# An antibody Fv against a HigA antitoxin

The binder covers a surface made of two helical stretches and an arginine-rich loop near the target's N-terminus. That target is an addiction module HigA family antidote from Pseudomonadota. All structures and changes in binding described here are computed, and none has been checked by experiment.

Target sequence: MRNTKRRPVTVGEMLVTEFLEPMNIEISELAEAMGVHRNTLSRIAHDKGTLTAPMAIKLAAALGNTPEFWLNIQHAVELWDVRHRAYEQEAKNVRRVKPHELPLKQA

Starting Fv: VH: QVQLVQSGAEVKKPGASVKVSCKASGYTFTNYIINWMRQAPGQGLEWMGWIDPKDGDTTYADKFQGRVTFTLDTSISTAYMELSRLRSDDTAVYYCARVLSKDDTGELSKWGQGTLVTVSS VL: DVVMTQSPLSLPVTLGQPASISCRSSQSLLDSAEFNWLHWYLQKPGQSPQLLIYLVSMKMWGVPDRFSGSGSGTDFTLKISRVEAEDVGVYYCMQVLQEPDTFGQGTKLEIK

This is the structural model for those sequences.
């Protein structure tokens, strides 16, 4: 029997398992190639930081893929996490807005 | 490089047992669940179950419950599948595969080369 | 058990033409987070299966842009916009929402 709920693969897991491991590259080497501080990339690789669009561009350029590849992975995990961890609880304090009716004398 | 290297082909008689090995390299063995599948000649893939190398936890598909055992030797990063009381319809290529994620996500990203087990009298 | 049914089982295609493979599940593959736990694999002749697409539409690195996946609930589709010789093999869908995990029967794509 499965003991854990399904969770989509993360950016860090994809980076490590499908790129760094097969290529035999260290985080420090990749960070140097990207022109970023090792700690920034290490946080992404360990799922401790958010991948920004500028960082996704650098990552894709260094690895030869696309920024969309990385950002789509991140979006799937983020959406799953919100929905799985009681998104409804966070939304229950959110007011639905409605369109205003136009006043007779106002634009 | 991440690799899963399986043991060689086996020829067995009905009623015997077979033990297939799956040696992992290029990653931290205890971090990723290993799944076992088989494929009879000219047929599709069939899931047999998984083992978690972190704690030895297992799940077996009901069809194989009582005949299959998954084991580990973590000192050599190796998973094993033993199938007992073999029948002719157990003739198949057996595969091990590693999940993509440390969680049990079910995406099988790295596969062994397969091990042909032939059961004939 | 969740039964996965692929169609067609044999798919001869002219080079450069589109191909479409259907996968239908006997139960919804949608989880409580609205994700469909359906993956696609390709087994090229003489090789082990390789993961192409996970979660219906998420392409693995190295999968050409001509491949796409779509669908929800019980109906899923893999499309190849222009078939190339390297696309030959057997395509499997796999559900991993409910144990036992189950595969479709496979669709053999061939160049005619």
């Amino acid at each position: 029997m499965r003991n854990t709920k399904r969770r989509p693969v993360t950016v860090g897991e994809m980076l490590v398992t499908e790129f760094l491991e097969p290529m035999n590259i260290e985080i420090s080497e990749l960070a140097e190639a990207m022109g970023v501080h090792r700690n920034t990339l290490s946080r992404i690789a360990h799922d401790k930081g958010t991948l920004t669009a500028p960082m996704a561009i650098k990552l894709a350029a260094a690895l030869g893929n696309t920024p969309e590849f990385w950002l789509n992975i991140q979006h799937a995990v983020e959406l799953w996490d919100v929905r799985h961890r009681a998104y409804e609880q966070e939304a229950k304090n959110v007011r639905r807005v409605k369109p205003h009716e136009l006043p007779l004398k106002q634009a | 490089q991440v690799q899963l290297v399986q043991s060689g082909a086996e020829v067995k008689k009905p009623g015997a047992s077979v033990k297939v090995s799956c040696k992992a390299s290029g990653y931290t063995f205890t971090n990723y669940i290993i799944n076992w599948m088989r494929q009879a000649p000219g047929q599709g893939l069939e899931w047999m179950g998984w083992i978690d190398p972190k704690d030895g936890d297992t799940t077996y598909a009901d069809k194989f419950q009582g005949r299959v055992t998954f084991t580990l030797d973590t000192s050599i990063s190796t998973a094993y599948m033993e199938l007992s009381r073999l029948r002719s319809d157990d003739t198949a290529v057996y595969y091990c595969a590693r999940v993509l994620s440390k969680d049990d996500t079910g995406e099988l990203s790295k596969w062994g080369q397969g091990t042909l087990v032939t059961v004939s009298s | 058990d969740v039964v996965m049914t692929q169609s067609p089982l044999s798919l001869p295609v002219t080079l450069g033409q589109p191909a479409s493979i259907s996968c239908r599940s006997s139960q919804s593959l949608l989880d409580s987070a609205e994700f469909n736990w359906l993956h696609w694999y390709l087994q090229k002749p003489g090789q082990s299966p390789q993961l192409l697409i996970y979660l219906v539409s998420m392409k693995m690195w190295g999968v050409p842009d001509r491949f796409s996946g779509s669908g929800s609930g019980t109906d899923f589709t893999l499309k190849i916009s222009r078939v190339e010789a390297e696309d030959v093999g057997v395509y499997y869908c796999m559900q991993v929402l409910q144990e036992p995990d189950t595969f479709g029967q496979g669709t053999k794509l061939e160049i005619k």

Numbering runs sequentially along each chain, without an antibody scheme. Binder residues are marked VH or VL, and other numbered residues belong to the target. Each trial modifies the template, the best design so far.

## The helical faces and the adjoining loop

Trial 1 changes VH leucine 100 to phenylalanine and VH threonine 105 to leucine, both in CDR-H3. The original leucine rests against Val9 and Glu18, while the threonine grazes Arg6 and Arg7. The variant scores far below the template. No reliable pose emerges, so crowding by the ring is only a guess.

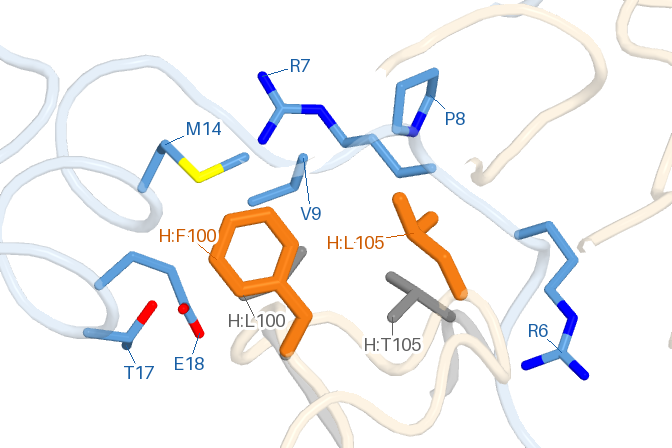
VH leucine 100 to phenylalanine and threonine 105 to leucine near Arg6, Val9 and Glu18, overlaid on the template pose, with old side chains gray, new ones orange and target residues blue. In every panel, a dashed line is a polar contact in that particular model; the text counts only contacts that most of the models share.

Trial 2 changes VH arginine 98 to glutamine, replacing a CDR-H3 residue that forms a salt bridge with Glu21. It ranks far worse. The complex cannot be modelled confidently, plausibly because a neutral amide cannot replace the charge pairing.

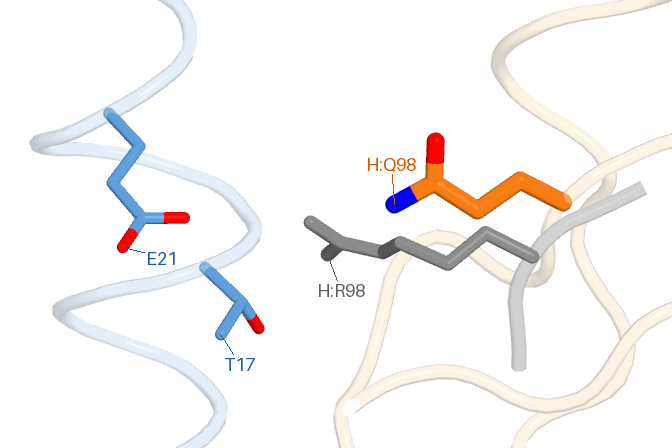
VH arginine 98 to glutamine, with Thr17 and Glu21.

Trial 3 takes VH leucine 100 to tyrosine and VH threonine 105 to tryptophan, revisiting the Val9 and Glu18 packing and the light touch on Arg6 and Arg7. By the score it is far inferior. Again there is no dependable pose. Both pairs suggest limited room, without showing which position objects.

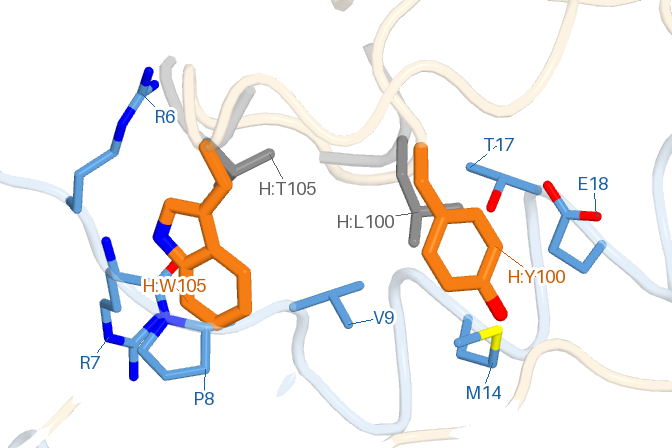
VH leucine 100 to tyrosine and threonine 105 to tryptophan, overlaid near Arg6, Val9 and Glu18.

Trial 4 changes VL alanine 33 to methionine and VL methionine 60 to asparagine. The CDR-L1 alanine lies against Trp80 and Arg83, with a backbone hydrogen bond to the latter, and the framework methionine contacts Glu18. The pair ranks far worse. Its placement is uncertain; crowding at the first site or lost packing at the second could be responsible.

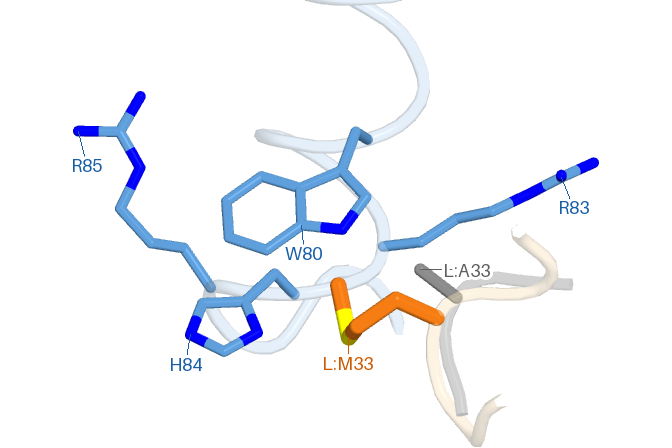
VL alanine 33 to methionine, overlaid near Trp80, Arg83 and His84.

Trial 5 changes only VH threonine 105 to proline, where the threonine skims Arg6 and Arg7. This scores above the template and replaces it. The proline meets Thr4 and VH Leu100 gains Met14, although VH Asp104 loses its Arg2 salt bridge and its backbone hydrogen bond to Arg6. Proline restricts the backbone, which may hold CDR-H3 in a useful shape.

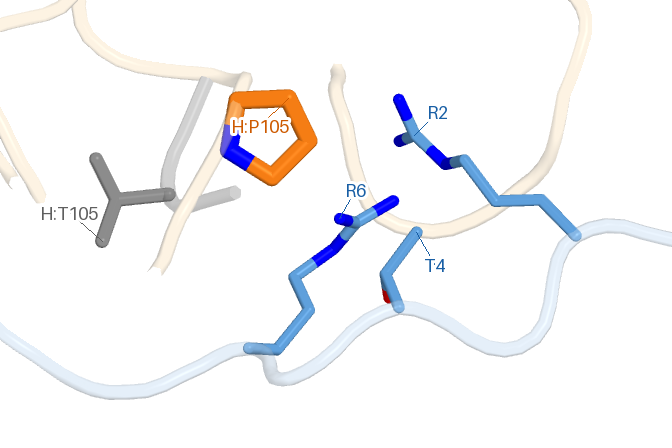
VH threonine 105 to proline, shown in the new pose with Arg2, Thr4 and Arg6.

Trial 6 combines VH serine 109 to glycine with VL leucine 55 to phenylalanine. The serine hydrogen-bonds to Glu18, and the CDR-L2 leucine touches Pro8. The result scores far below the template. Phenylalanine still reaches Pro8, but the Glu18 bond disappears, as do VH contacts with Thr17 and Glu21, including the VH Arg98 salt bridge. Either substitution might shift VH on this helix.

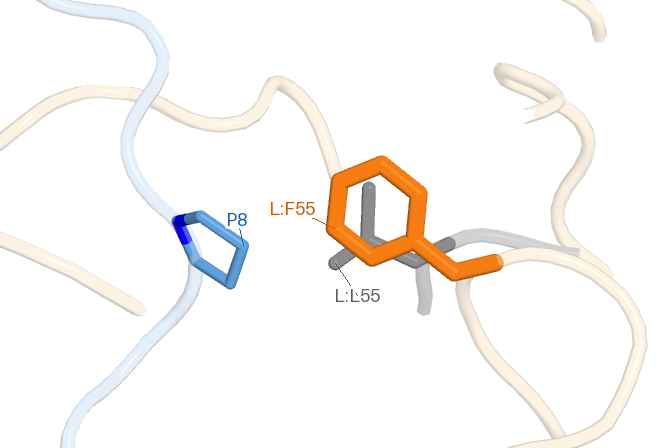
VL leucine 55 to phenylalanine, with Pro8.

## Around Pro8 and the neighboring helices

Trial 7 changes VL phenylalanine 35 to glutamate. This CDR-L1 ring sits among Pro8, Ala76, Leu79 and Trp80. The variant ranks worse. Glutamate keeps only Trp80, and VL Ala33 loses its backbone bond to Arg83. A charged group probably suits this nonpolar patch poorly.

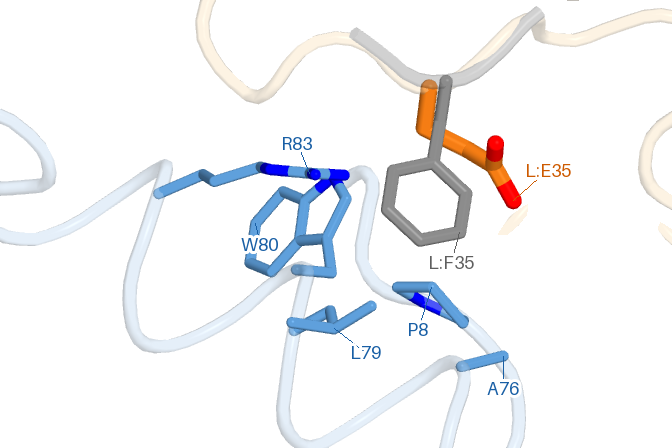
VL phenylalanine 35 to glutamate, with Pro8, Ala76, Leu79 and Trp80.

Trial 8 changes VH aspartate 104 to asparagine and VL aspartate 101 to asparagine. In the template, the first forms a salt bridge with Arg6 and the second only brushes it. Superior by the score, the pair is carried forward. VH Asn104 hydrogen-bonds to the Arg7 backbone, while VL Asn101 has no persistent contact. An amide can donate a hydrogen bond where a carboxylate cannot, which may help, but neither substitution is tested alone.

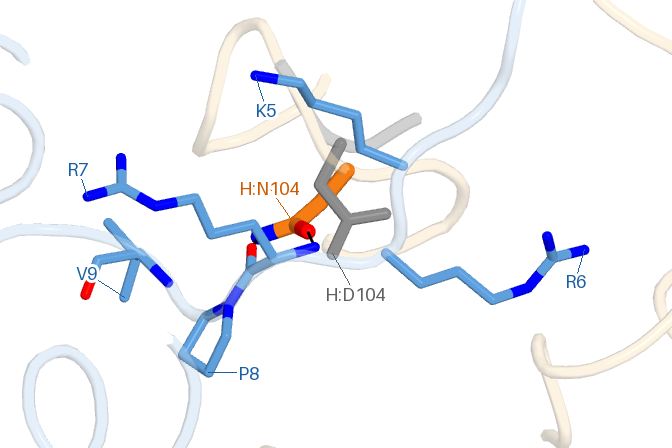
VH aspartate 104 to asparagine, with Arg6, Arg7 and Pro8.

Trial 9 takes VL phenylalanine 35 to histidine, returning to the patch of Pro8, Ala76, Leu79 and Trp80. It scores below the template. Histidine adds a hydrogen bond to the Ala76 backbone but gives up Leu79, and VL Asp31 loses its bond to Trp80. As with glutamate, polarity seems a poor exchange for nonpolar coverage.

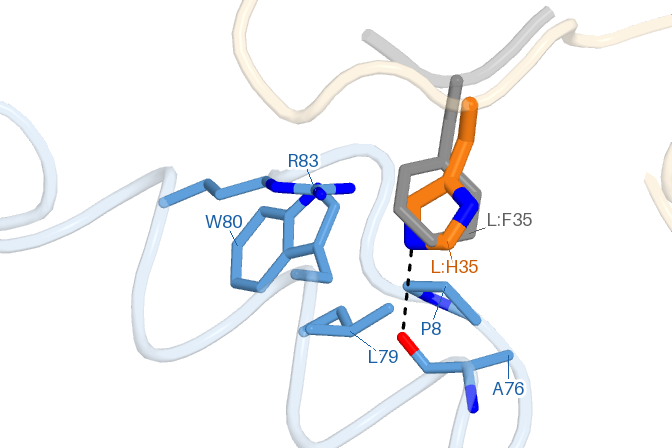
VL phenylalanine 35 to histidine, with Pro8, Ala76, Leu79 and Trp80.

Trial 10 changes VH tyrosine 27 to alanine and VH tyrosine 32 to tryptophan in CDR-H1. The former just reaches Glu21, and the latter leans on Thr17. This design is far inferior by the score. With no trustworthy pose, contacts cannot explain why.

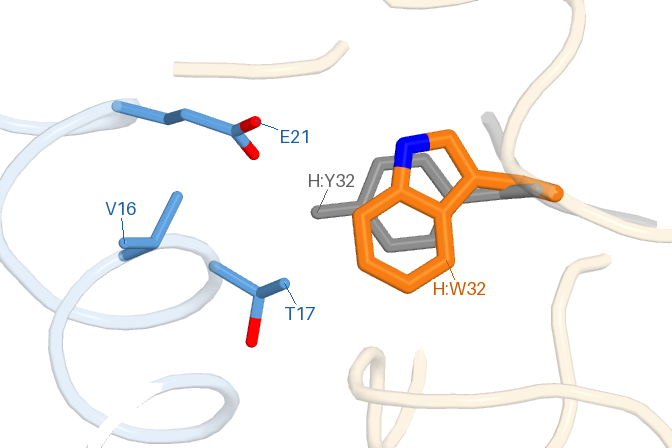
VH tyrosine 32 to tryptophan, overlaid near Val16, Thr17 and Glu21.

Trial 11 pairs VL glutamate 34 to glutamine with VL tryptophan 37 to isoleucine. The glutamate forms a salt bridge with Arg83, and the tryptophan spans Arg6, Arg7 and Pro8. The variant ranks far worse. Glutamine touches Arg83 without the charge pairing, and isoleucine reaches only Arg6. Either loss could contribute.

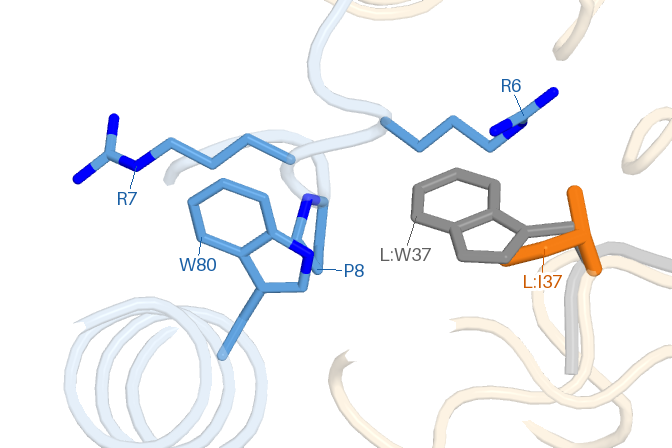
VL tryptophan 37 to isoleucine, with Arg6, Arg7, Pro8 and Trp80.

Trial 12 changes VH serine 101 to glycine, removing a side chain that contacts Val9 and hydrogen-bonds to Glu13. It scores about level with the template, which stays. Glycine hardly reaches either residue, but VH Lys102 gains a backbone hydrogen bond to Glu13, perhaps compensating.

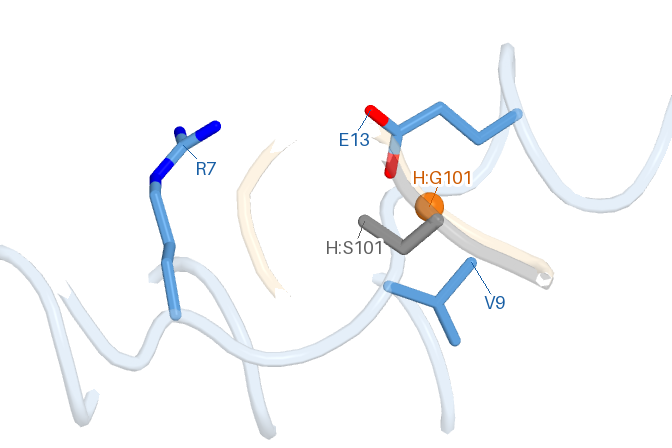
VH serine 101 to glycine, with Arg7, Val9 and Glu13.

Trial 13 changes VL tryptophan 37 to arginine, replacing the framework ring that lies along Arg6, Arg7 and Pro8. The design scores far below the template. Arginine contacts Arg6 and bonds to its backbone, but leaves the other two. Like isoleucine, it lacks the broad ring this loop appears to favor, and it adds positive charge beside target arginines.

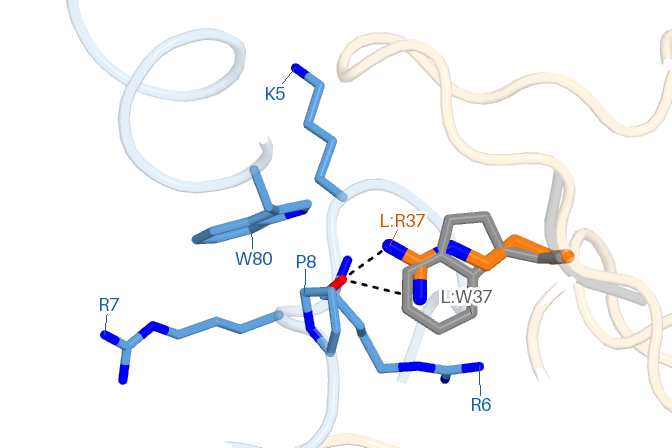
VL tryptophan 37 to arginine, with Arg6, Arg7 and Pro8.

## Contacts near Val9, Arg6 and Phe69

Trial 14 changes VH glutamate 107 to leucine, at a CDR-H3 position that grazes Val9. It ranks better and becomes the template. Leucine also only grazes Val9. Elsewhere, VH Asp103 gains packing and a backbone-to-backbone hydrogen bond with Arg7, and VL Met60 reaches Met14, while VH Lys110 loses its Glu18 salt bridge. The benefit may be indirect, through a resettled loop.

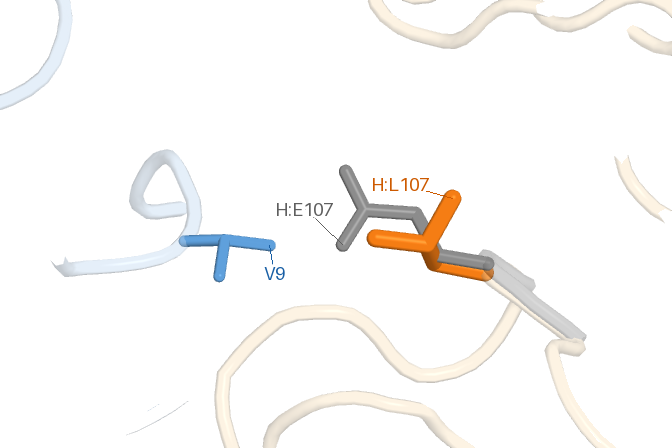
VH glutamate 107 to leucine, with Val9.

Trial 15 takes VL leucine 97 to valine in CDR-L3, where the leucine has marginal contact with Arg6. The ranking is essentially unchanged, and the template is kept. A backbone hydrogen bond to Arg6 passes from VL Val96 to VL Val97, apparently an even trade.

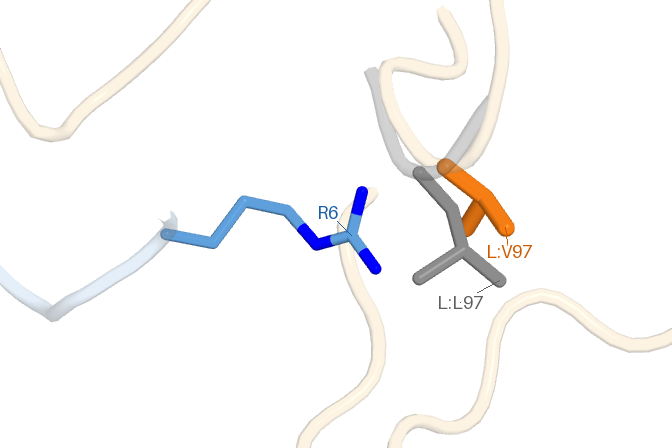
VL leucine 97 to valine, with Arg6.

Trial 16 changes VL valine 96 to glutamine, at the residue making that backbone bond to Arg6 in the template. The variant is inferior by the score. Glutamine merely brushes Lys5 and Arg6, and the bond is gone. The longer side chain may displace the backbone.

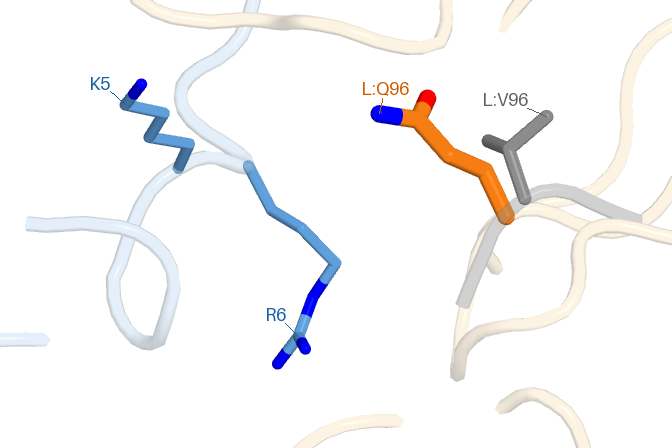
VL valine 96 to glutamine, with Lys5 and Arg6.

Trial 17 changes VL lysine 59 to arginine, at a framework position just within reach of Phe69. It scores on a par with the template and is not adopted. Arginine makes the same faint contact, so preserving the charge at this peripheral site probably alters little.

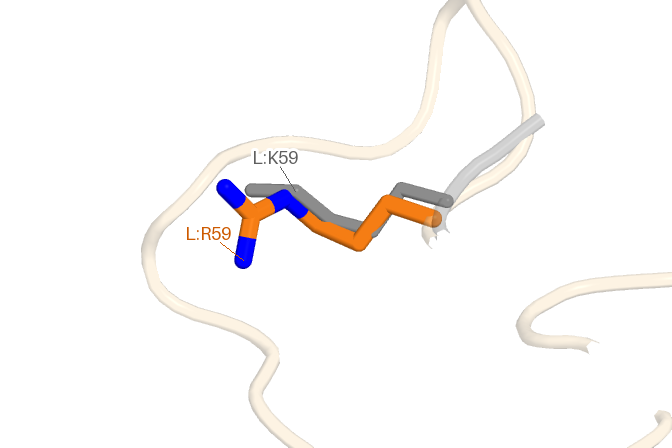
VL lysine 59 to arginine, with no target residue close enough to draw.

## The whole interface

The best design comes from trial 14 and ranks far better than the start, with a confidently predicted interface. It carries VH aspartate 104 to asparagine, VH threonine 105 to proline, VH glutamate 107 to leucine and VL aspartate 101 to asparagine.

Final Fv: VH: QVQLVQSGAEVKKPGASVKVSCKASGYTFTNYIINWMRQAPGQGLEWMGWIDPKDGDTTYADKFQGRVTFTLDTSISTAYMELSRLRSDDTAVYYCARVLSKDNPGLLSKWGQGTLVTVSS VL: DVVMTQSPLSLPVTLGQPASISCRSSQSLLDSAEFNWLHWYLQKPGQSPQLLIYLVSMKMWGVPDRFSGSGSGTDFTLKISRVEAEDVGVYYCMQVLQEPNTFGQGTKLEIK

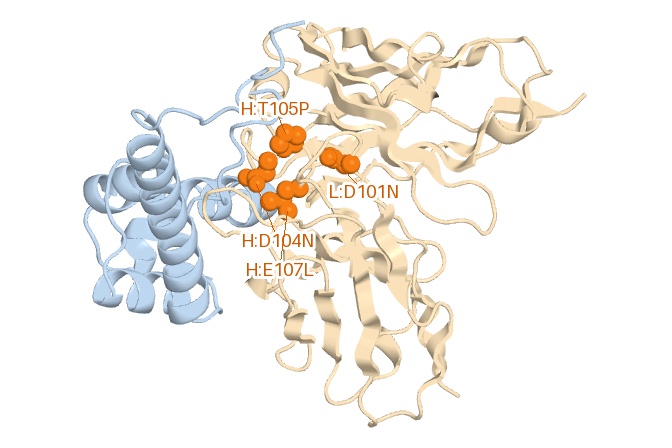
The final complex, with the target pale blue, the binder pale orange and side chains that differ from the start as orange spheres.

The predictions favor a positive side chain at VH 98 facing Glu21, a nonpolar ring at VL 35 between Pro8 and the Trp80 helix, and a broad aromatic at VL 37 along Arg6 to Pro8. Along that basic loop they favor backbone hydrogen bonds, with a compact valine at VL 96, proline at VH 105, and neutral residues in place of acids at VH 107 and, tested together, VH 104 and VL 101. A positive target surface evidently need not be met with acids everywhere.

On the weaker evidence of paired substitutions, they also favor keeping VH Tyr32, Leu100 and Ser109, and VL Ala33, Glu34, Leu55 and Met60. VH 101, VL 97 and VL 59 tolerate the modest changes tried. The predictions argue against neutralizing VH Arg98, putting polar side chains at VL 35 or VL 37, and probably adding bulk at VH 100 or VL 33.